Biochemist: The target is the bacterial molecular chaperone Skp, with this sequence: MTKHIWSVVALSALAFTTAPAQMKIGHFNSTSVIKLMPEAQDAQRQLDQLVADWQKTINQMQDEWKKKFEEYDKKKLIMTDQRRAETEKELRELDQKMNDFRQQKFGQNGEMFSKQSELMKPVQDKIFKAVQDVAREEGYDYVFDKSGEILLMYSNEKHDLTQKIVDRLKLALPSTTTPERRN

The starting design is a 70-residue minibinder: MTKEERFIATLRLIMKTQHRIELIDRAIAAVEAKGPDEPGEALLALLRAVRAAYKEQLSAEYAELDRILS

Structural biologist: Every structure and every change in binding discussed here is a prediction, not a measurement.

Biochemist: The first design is R20Y, on the binder's first helix. What does Arg20 touch, and how does tyrosine compare?

Structural biologist: Arg20 forms a salt bridge with Skp's Asp145 and a hydrogen bond to the backbone of Ser147. The design ranks about level with the start, which remains the current lead. Tyr20 rests against target Gly148, so ring contact may make up for the lost polar interactions.

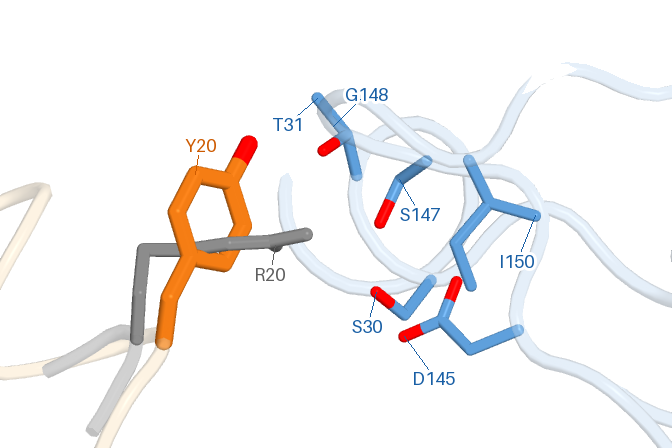
R20Y near Skp's Asp145, Ser147 and Gly148, with the old side chain gray, the new one orange and target residues blue. Throughout, dashed lines are the polar contacts of just the one model drawn; a bond that most other predictions lack is treated as absent in the text.

Biochemist: What about M15Y, on the same helix?

Structural biologist: Met15 lies against Skp's Met112, Phe113 and Gln116, and its backbone hydrogen-bonds to Gln116. The design is predicted to bind worse. The tyrosine cannot be placed reliably, so the contacts offer no explanation.

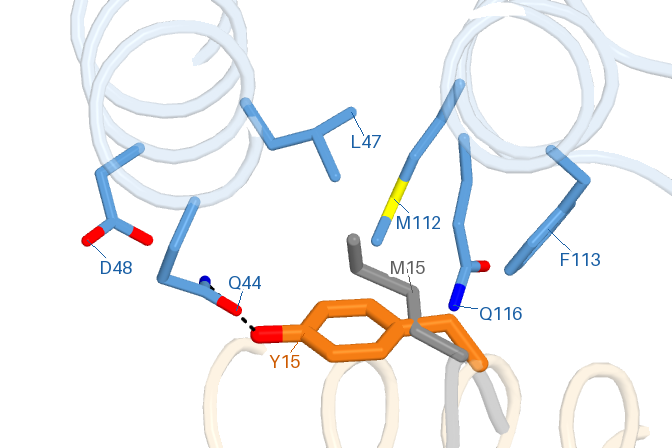
M15Y beside Skp's Met112, Phe113 and Gln116.

Biochemist: How do L23M and R26Y fare together?

Structural biologist: Both are on the first helix. Leu23 touches Skp's Gln124. Arg26 lies along target Gln124, Asp125 and Phe128, with a hydrogen bond to the first and a salt bridge to the second, but it is also near the target's positively charged Lys121. Predicted affinity increases greatly, and this becomes the current lead.

Met23 still touches Gln124. Tyr26 covers the same three target residues and hydrogen-bonds to both the side chain and backbone of Asp125. Elsewhere, binder Gln18 gains hydrogen bonds to Skp's Gln116 and the Phe113 backbone, and binder Leu11 reaches target Val51. Tyrosine plausibly relieves charge repulsion while keeping a polar tip, but this design cannot separate the two substitutions.

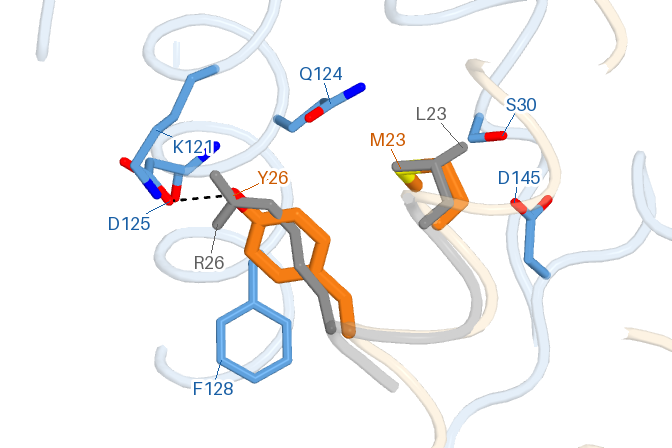
L23M and R26Y with Skp's Lys121, Gln124, Asp125 and Phe128.

Biochemist: With those carried forward, what does M23Q do to the binder position that touches Skp's Gln124?

Structural biologist: It ranks lower. Gln23 hydrogen-bonds to target Ser30 instead, while the binder's Gln18, His19 and Tyr26 lose hydrogen bonds. A polar partner here seems a poor trade for methionine's nonpolar contact.

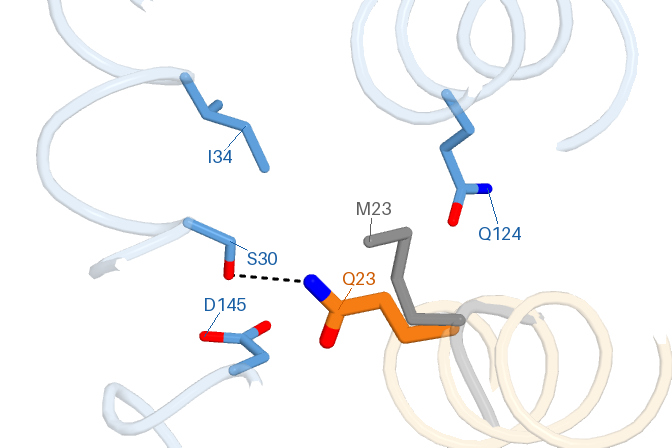
M23Q near Skp's Ser30 and Gln124.

Biochemist: On the binder's second helix, Val50 sits against Skp's Glu149. What happens with V50Y?

Structural biologist: Predicted binding is essentially unchanged, so valine stays. Tyr50 meets the same glutamate. Binder Met15 and Lys34 pick up contacts with target Leu47 and Asp141, respectively, without evident benefit. The position appears to have room for a ring but no need of one.

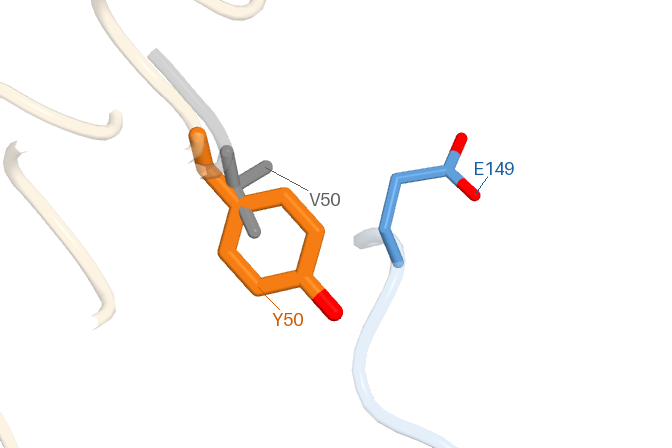
V50Y beside Skp's Glu149.

Biochemist: And K34Y, toward the end of the first helix?

Structural biologist: Lys34 leans on Skp's Tyr142, in a strand. The substitution comes out far behind in the prediction. Tyr34 only grazes target Asp141 and Tyr142, and the binder's Leu11, Gln18 and His19 lose contacts. A flexible lysine can probably lie along the target's ring in a way that a bulky, rigid side chain cannot.

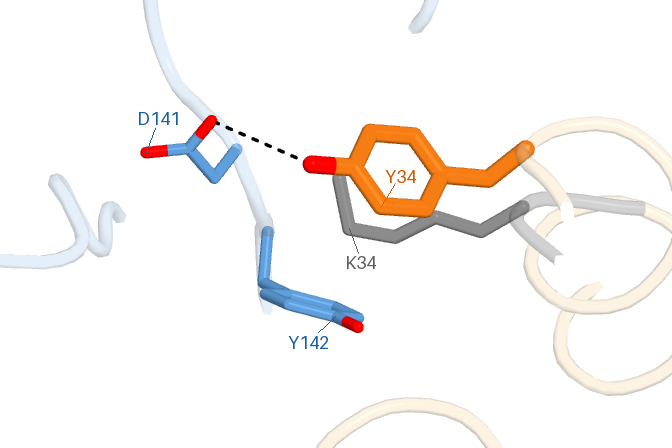
K34Y next to Skp's Asp141 and Tyr142.

Biochemist: L43Q changes a second-helix leucine that contacts Skp's Tyr142 and Phe144. How does it rank?

Structural biologist: Much lower than the current lead. Gln43 keeps contact with Tyr142 but not Phe144, and binder Gln18 and Tyr26 lose hydrogen bonds. Those aromatic strand residues likely need a hydrophobic partner, since an amide is costly to bury without hydrogen bonds of its own.

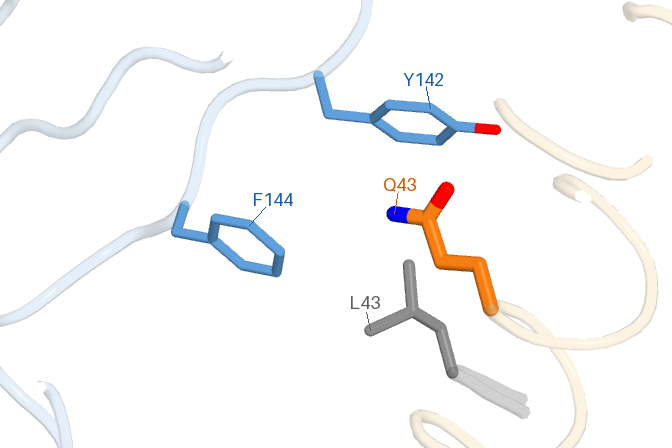
L43Q with Skp's Tyr142 and Phe144.

Biochemist: Back on the first helix, what does E22T do?

Structural biologist: Glu22 hydrogen-bonds to Skp's Ser117 and Gln124. Threonine is predicted to weaken binding sharply. It touches Gln124 but makes neither bond, and nearby binder Gln18 loses its hydrogen bonds to target Phe113, Gln116 and Ser117. Threonine is probably too short to sustain this polar network.

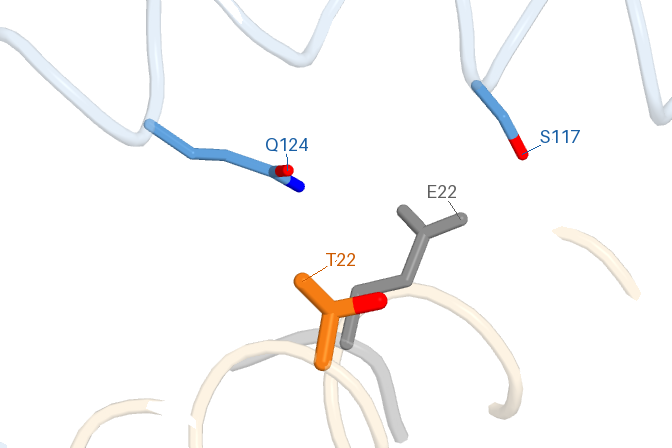
E22T near Skp's Ser117 and Gln124.

Biochemist: What if Leu43, against the target's Tyr142 and Phe144, takes the substitution L43I?

Structural biologist: That design is predicted to bind better and becomes the current lead. Ile43 contacts both rings, while binder Val31 gains contact with Skp's Tyr142 and binder Lys34 with Asp141. Unlike glutamine, isoleucine keeps the site hydrophobic, and its different branching may let the neighboring helix settle closer to the target.

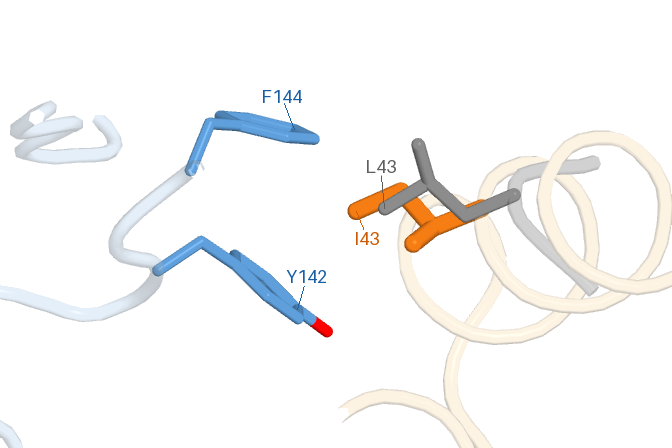
L43I with Skp's Tyr142 and Phe144.

Biochemist: The next design combines I14S and Y54I, one on each helix. What do they replace, and with what result?

Structural biologist: In the current lead, Ile14 has no consistent target contact, and Tyr54 only brushes Skp's Glu149. The pair makes no clear difference to the ranking and is not kept. Ser14 touches target Phe113, and Ile54 sits against Glu149. Other contacts come and go: binder Leu46 gains target Ile150, for instance, while binder Phe7 loses target Gln55. Each substitution could be neutral, or their effects could cancel.

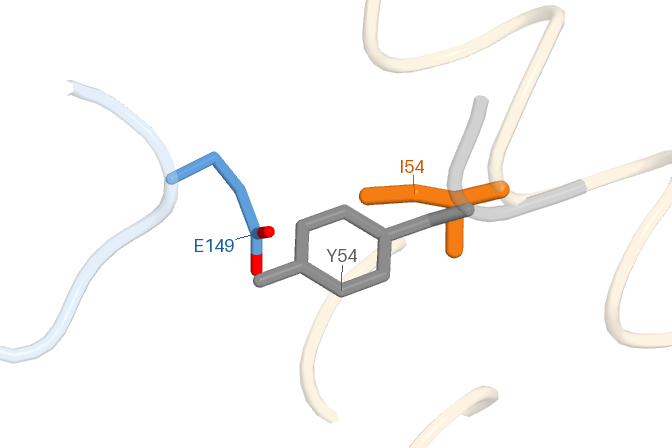
Y54I beside Skp's Glu149.

Biochemist: Binder Tyr26 spans Skp's Gln124, Asp125 and Phe128, with a hydrogen bond to Asp125. What does Y26N give?

Structural biologist: Predicted affinity decreases steeply. Asn26 makes only glancing contact with Gln124 and Phe128 and loses Asp125, and binder Gln18 gives up hydrogen bonds too. As a single substitution, this shows that Tyr26 matters in its own right. Being neutral and polar is apparently not enough without the ring's reach and broad surface.

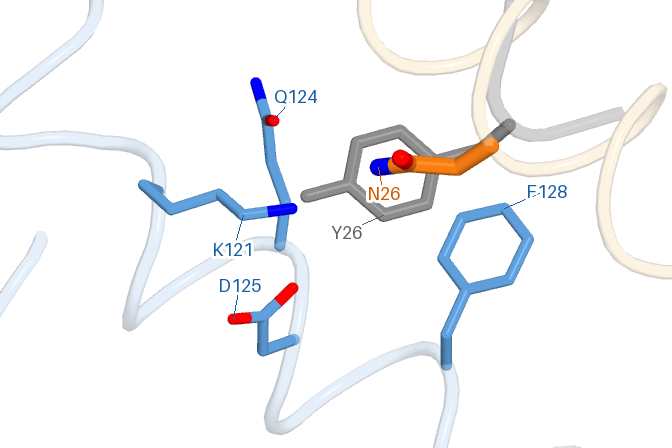
Y26N near Skp's Gln124, Asp125 and Phe128.

Biochemist: How does M15Y do in the current lead, where Met15 contacts Skp's Leu47, Met112 and Gln116?

Structural biologist: It comes out behind in this prediction as well. Tyr15 touches Leu47 and Gln116 but loses Met112 and the backbone hydrogen bond to Gln116. The salt bridge from binder Arg12 to target Asp48 also goes. Flexible methionine probably fits among these helical residues better than a flat ring does.

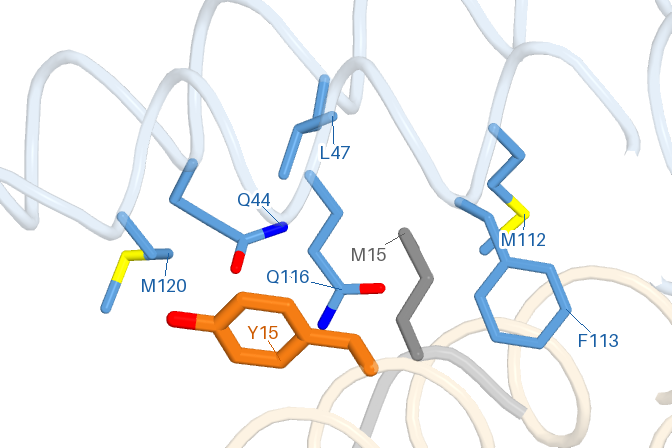
M15Y among Skp's Leu47, Met112 and Gln116.

Biochemist: And M23H, replacing the binder methionine that rests on Skp's Gln124?

Structural biologist: Histidine is predicted to bind worse. It contacts and hydrogen-bonds to target Asp145 instead, while the binder's Glu4, Phe7 and Leu11 lose contacts. As with glutamine, a polar side chain finds another partner and leaves Gln124, perhaps shifting the helix.

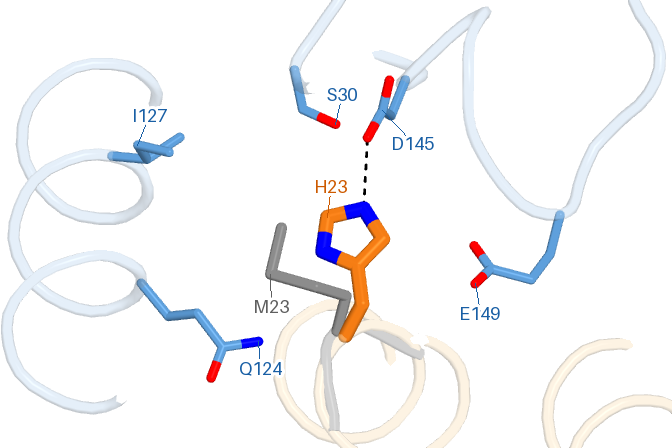
M23H near Skp's Gln124 and Asp145.

Biochemist: R20G removes a side chain altogether. What follows?

Structural biologist: In the current lead, Arg20 only skims Skp's Ser147 and Gly148. The design ranks about the same and is not carried forward. Gly20 has no lasting target contact, and some contacts elsewhere drop out, including the salt bridge of binder Arg12. With tyrosine also neutral, this side chain seems to contribute little.

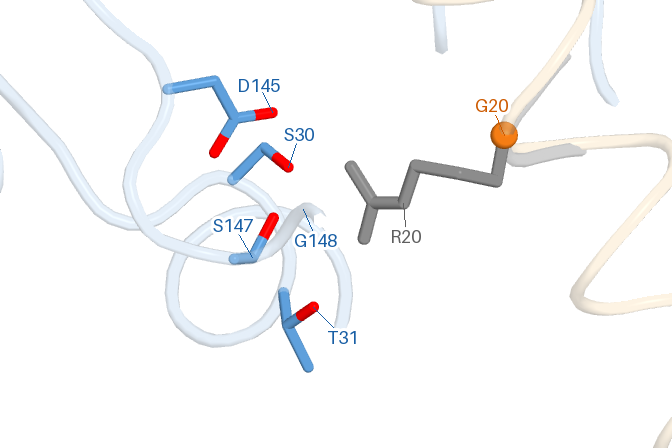
R20G near Skp's Asp145, Ser147 and Gly148.

Biochemist: What about K16H, where the binder's lysine makes marginal contact with Skp's Gln116?

Structural biologist: Predicted affinity holds roughly steady, so the current lead stands. His16 finds no regular partner, and binder Glu4 loses contact with target Gln55. The position is probably too peripheral for this exchange to matter.

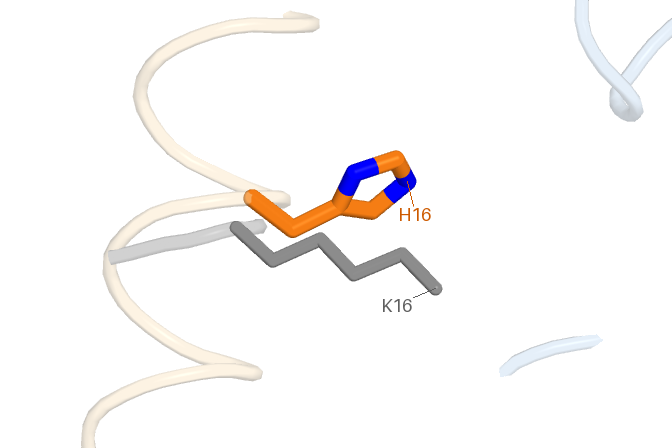
K16H on the binder, with no target residue close enough to be drawn.

Biochemist: Ala30, on the binder's first helix, sits against Skp's Phe128. How does A30L compare?

Structural biologist: It is predicted to bind far worse. Leu30 loses Phe128 and hardly reaches target Gln132, while binder Gln18 loses hydrogen bonds to Skp's Phe113 and Gln116. The helices likely approach so closely here that a methyl group fits but a larger side chain pushes them apart.

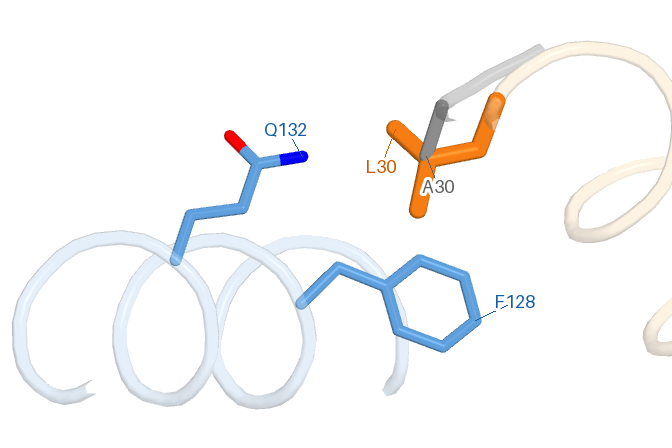
A30L beside Skp's Phe128 and Gln132.

Biochemist: And L11V, nearer the start of that helix?

Structural biologist: Leu11 contacts Skp's Val51 and Phe106. Valine ranks higher and is kept. Val11 retains Val51 and trades Phe106 for target Met112. The binder's Phe7, Ile14 and Gln18 gain contact with Skp's Val51, Met112 and Gln116, respectively, although Gln18 loses its hydrogen bond to Gln116. A shorter hydrophobic side chain may let its neighbors move closer.

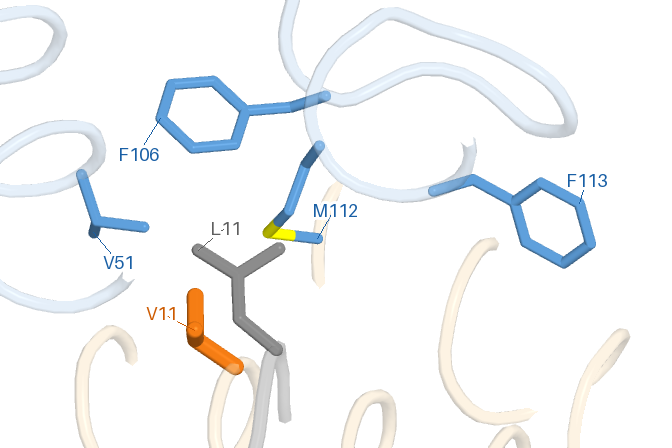
L11V among Skp's Val51, Phe106 and Met112.

Biochemist: Which design is best overall?

Structural biologist: The one carrying L11V, L23M, R26Y and L43I, which is predicted to bind far better than the start and has a confidently modelled interface: MTKEERFIATVRLIMKTQHRIEMIDYAIAAVEAKGPDEPGEAILALLRAVRAAYKEQLSAEYAELDRILS

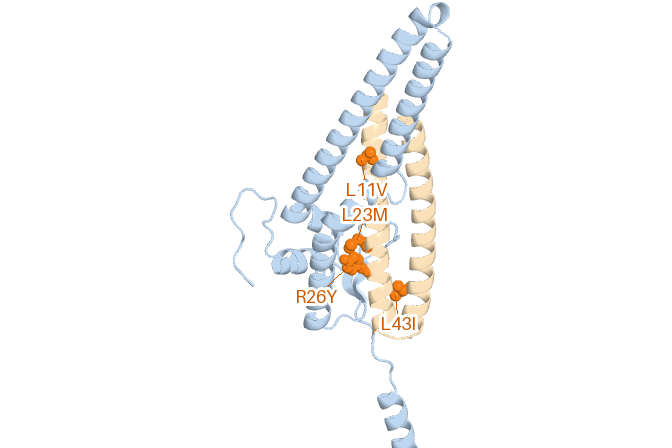
The whole final complex, with Skp pale blue, the binder pale orange and the side chains from L11V, L23M, R26Y and L43I as orange spheres.

Biochemist: So what does Skp want from a binder?

Structural biologist: The predictions favor a first helix that begins with a hydrophobic face: Phe7, a compact Val11, Ile14 and a flexible Met15, against the target's Leu47, Val51, Phe106 and Met112. Next come polar side chains, with binder Gln18, His19 and Glu22 hydrogen-bonding around target Ser117 and Gln124. Beyond them, they favor methionine at binder position 23, tyrosine at 26 across Skp's Asp125 and Phe128, a small alanine at 30, and lysine at 34 along Skp's Tyr142.

On the second helix, they favor a hydrophobic residue at 43 against target Tyr142 and Phe144, with isoleucine the best of those tried. Binder Tyr62, Leu65 and Leu69 also meet target Phe106, though no substitution tests them. Binder positions 16, 20 and 50 tolerate the changes tried.

The predictions argue against tyrosine at binder positions 15 and 34, extra bulk at 30, polar replacements at 23 and 43, and shorter side chains at 22 and 26.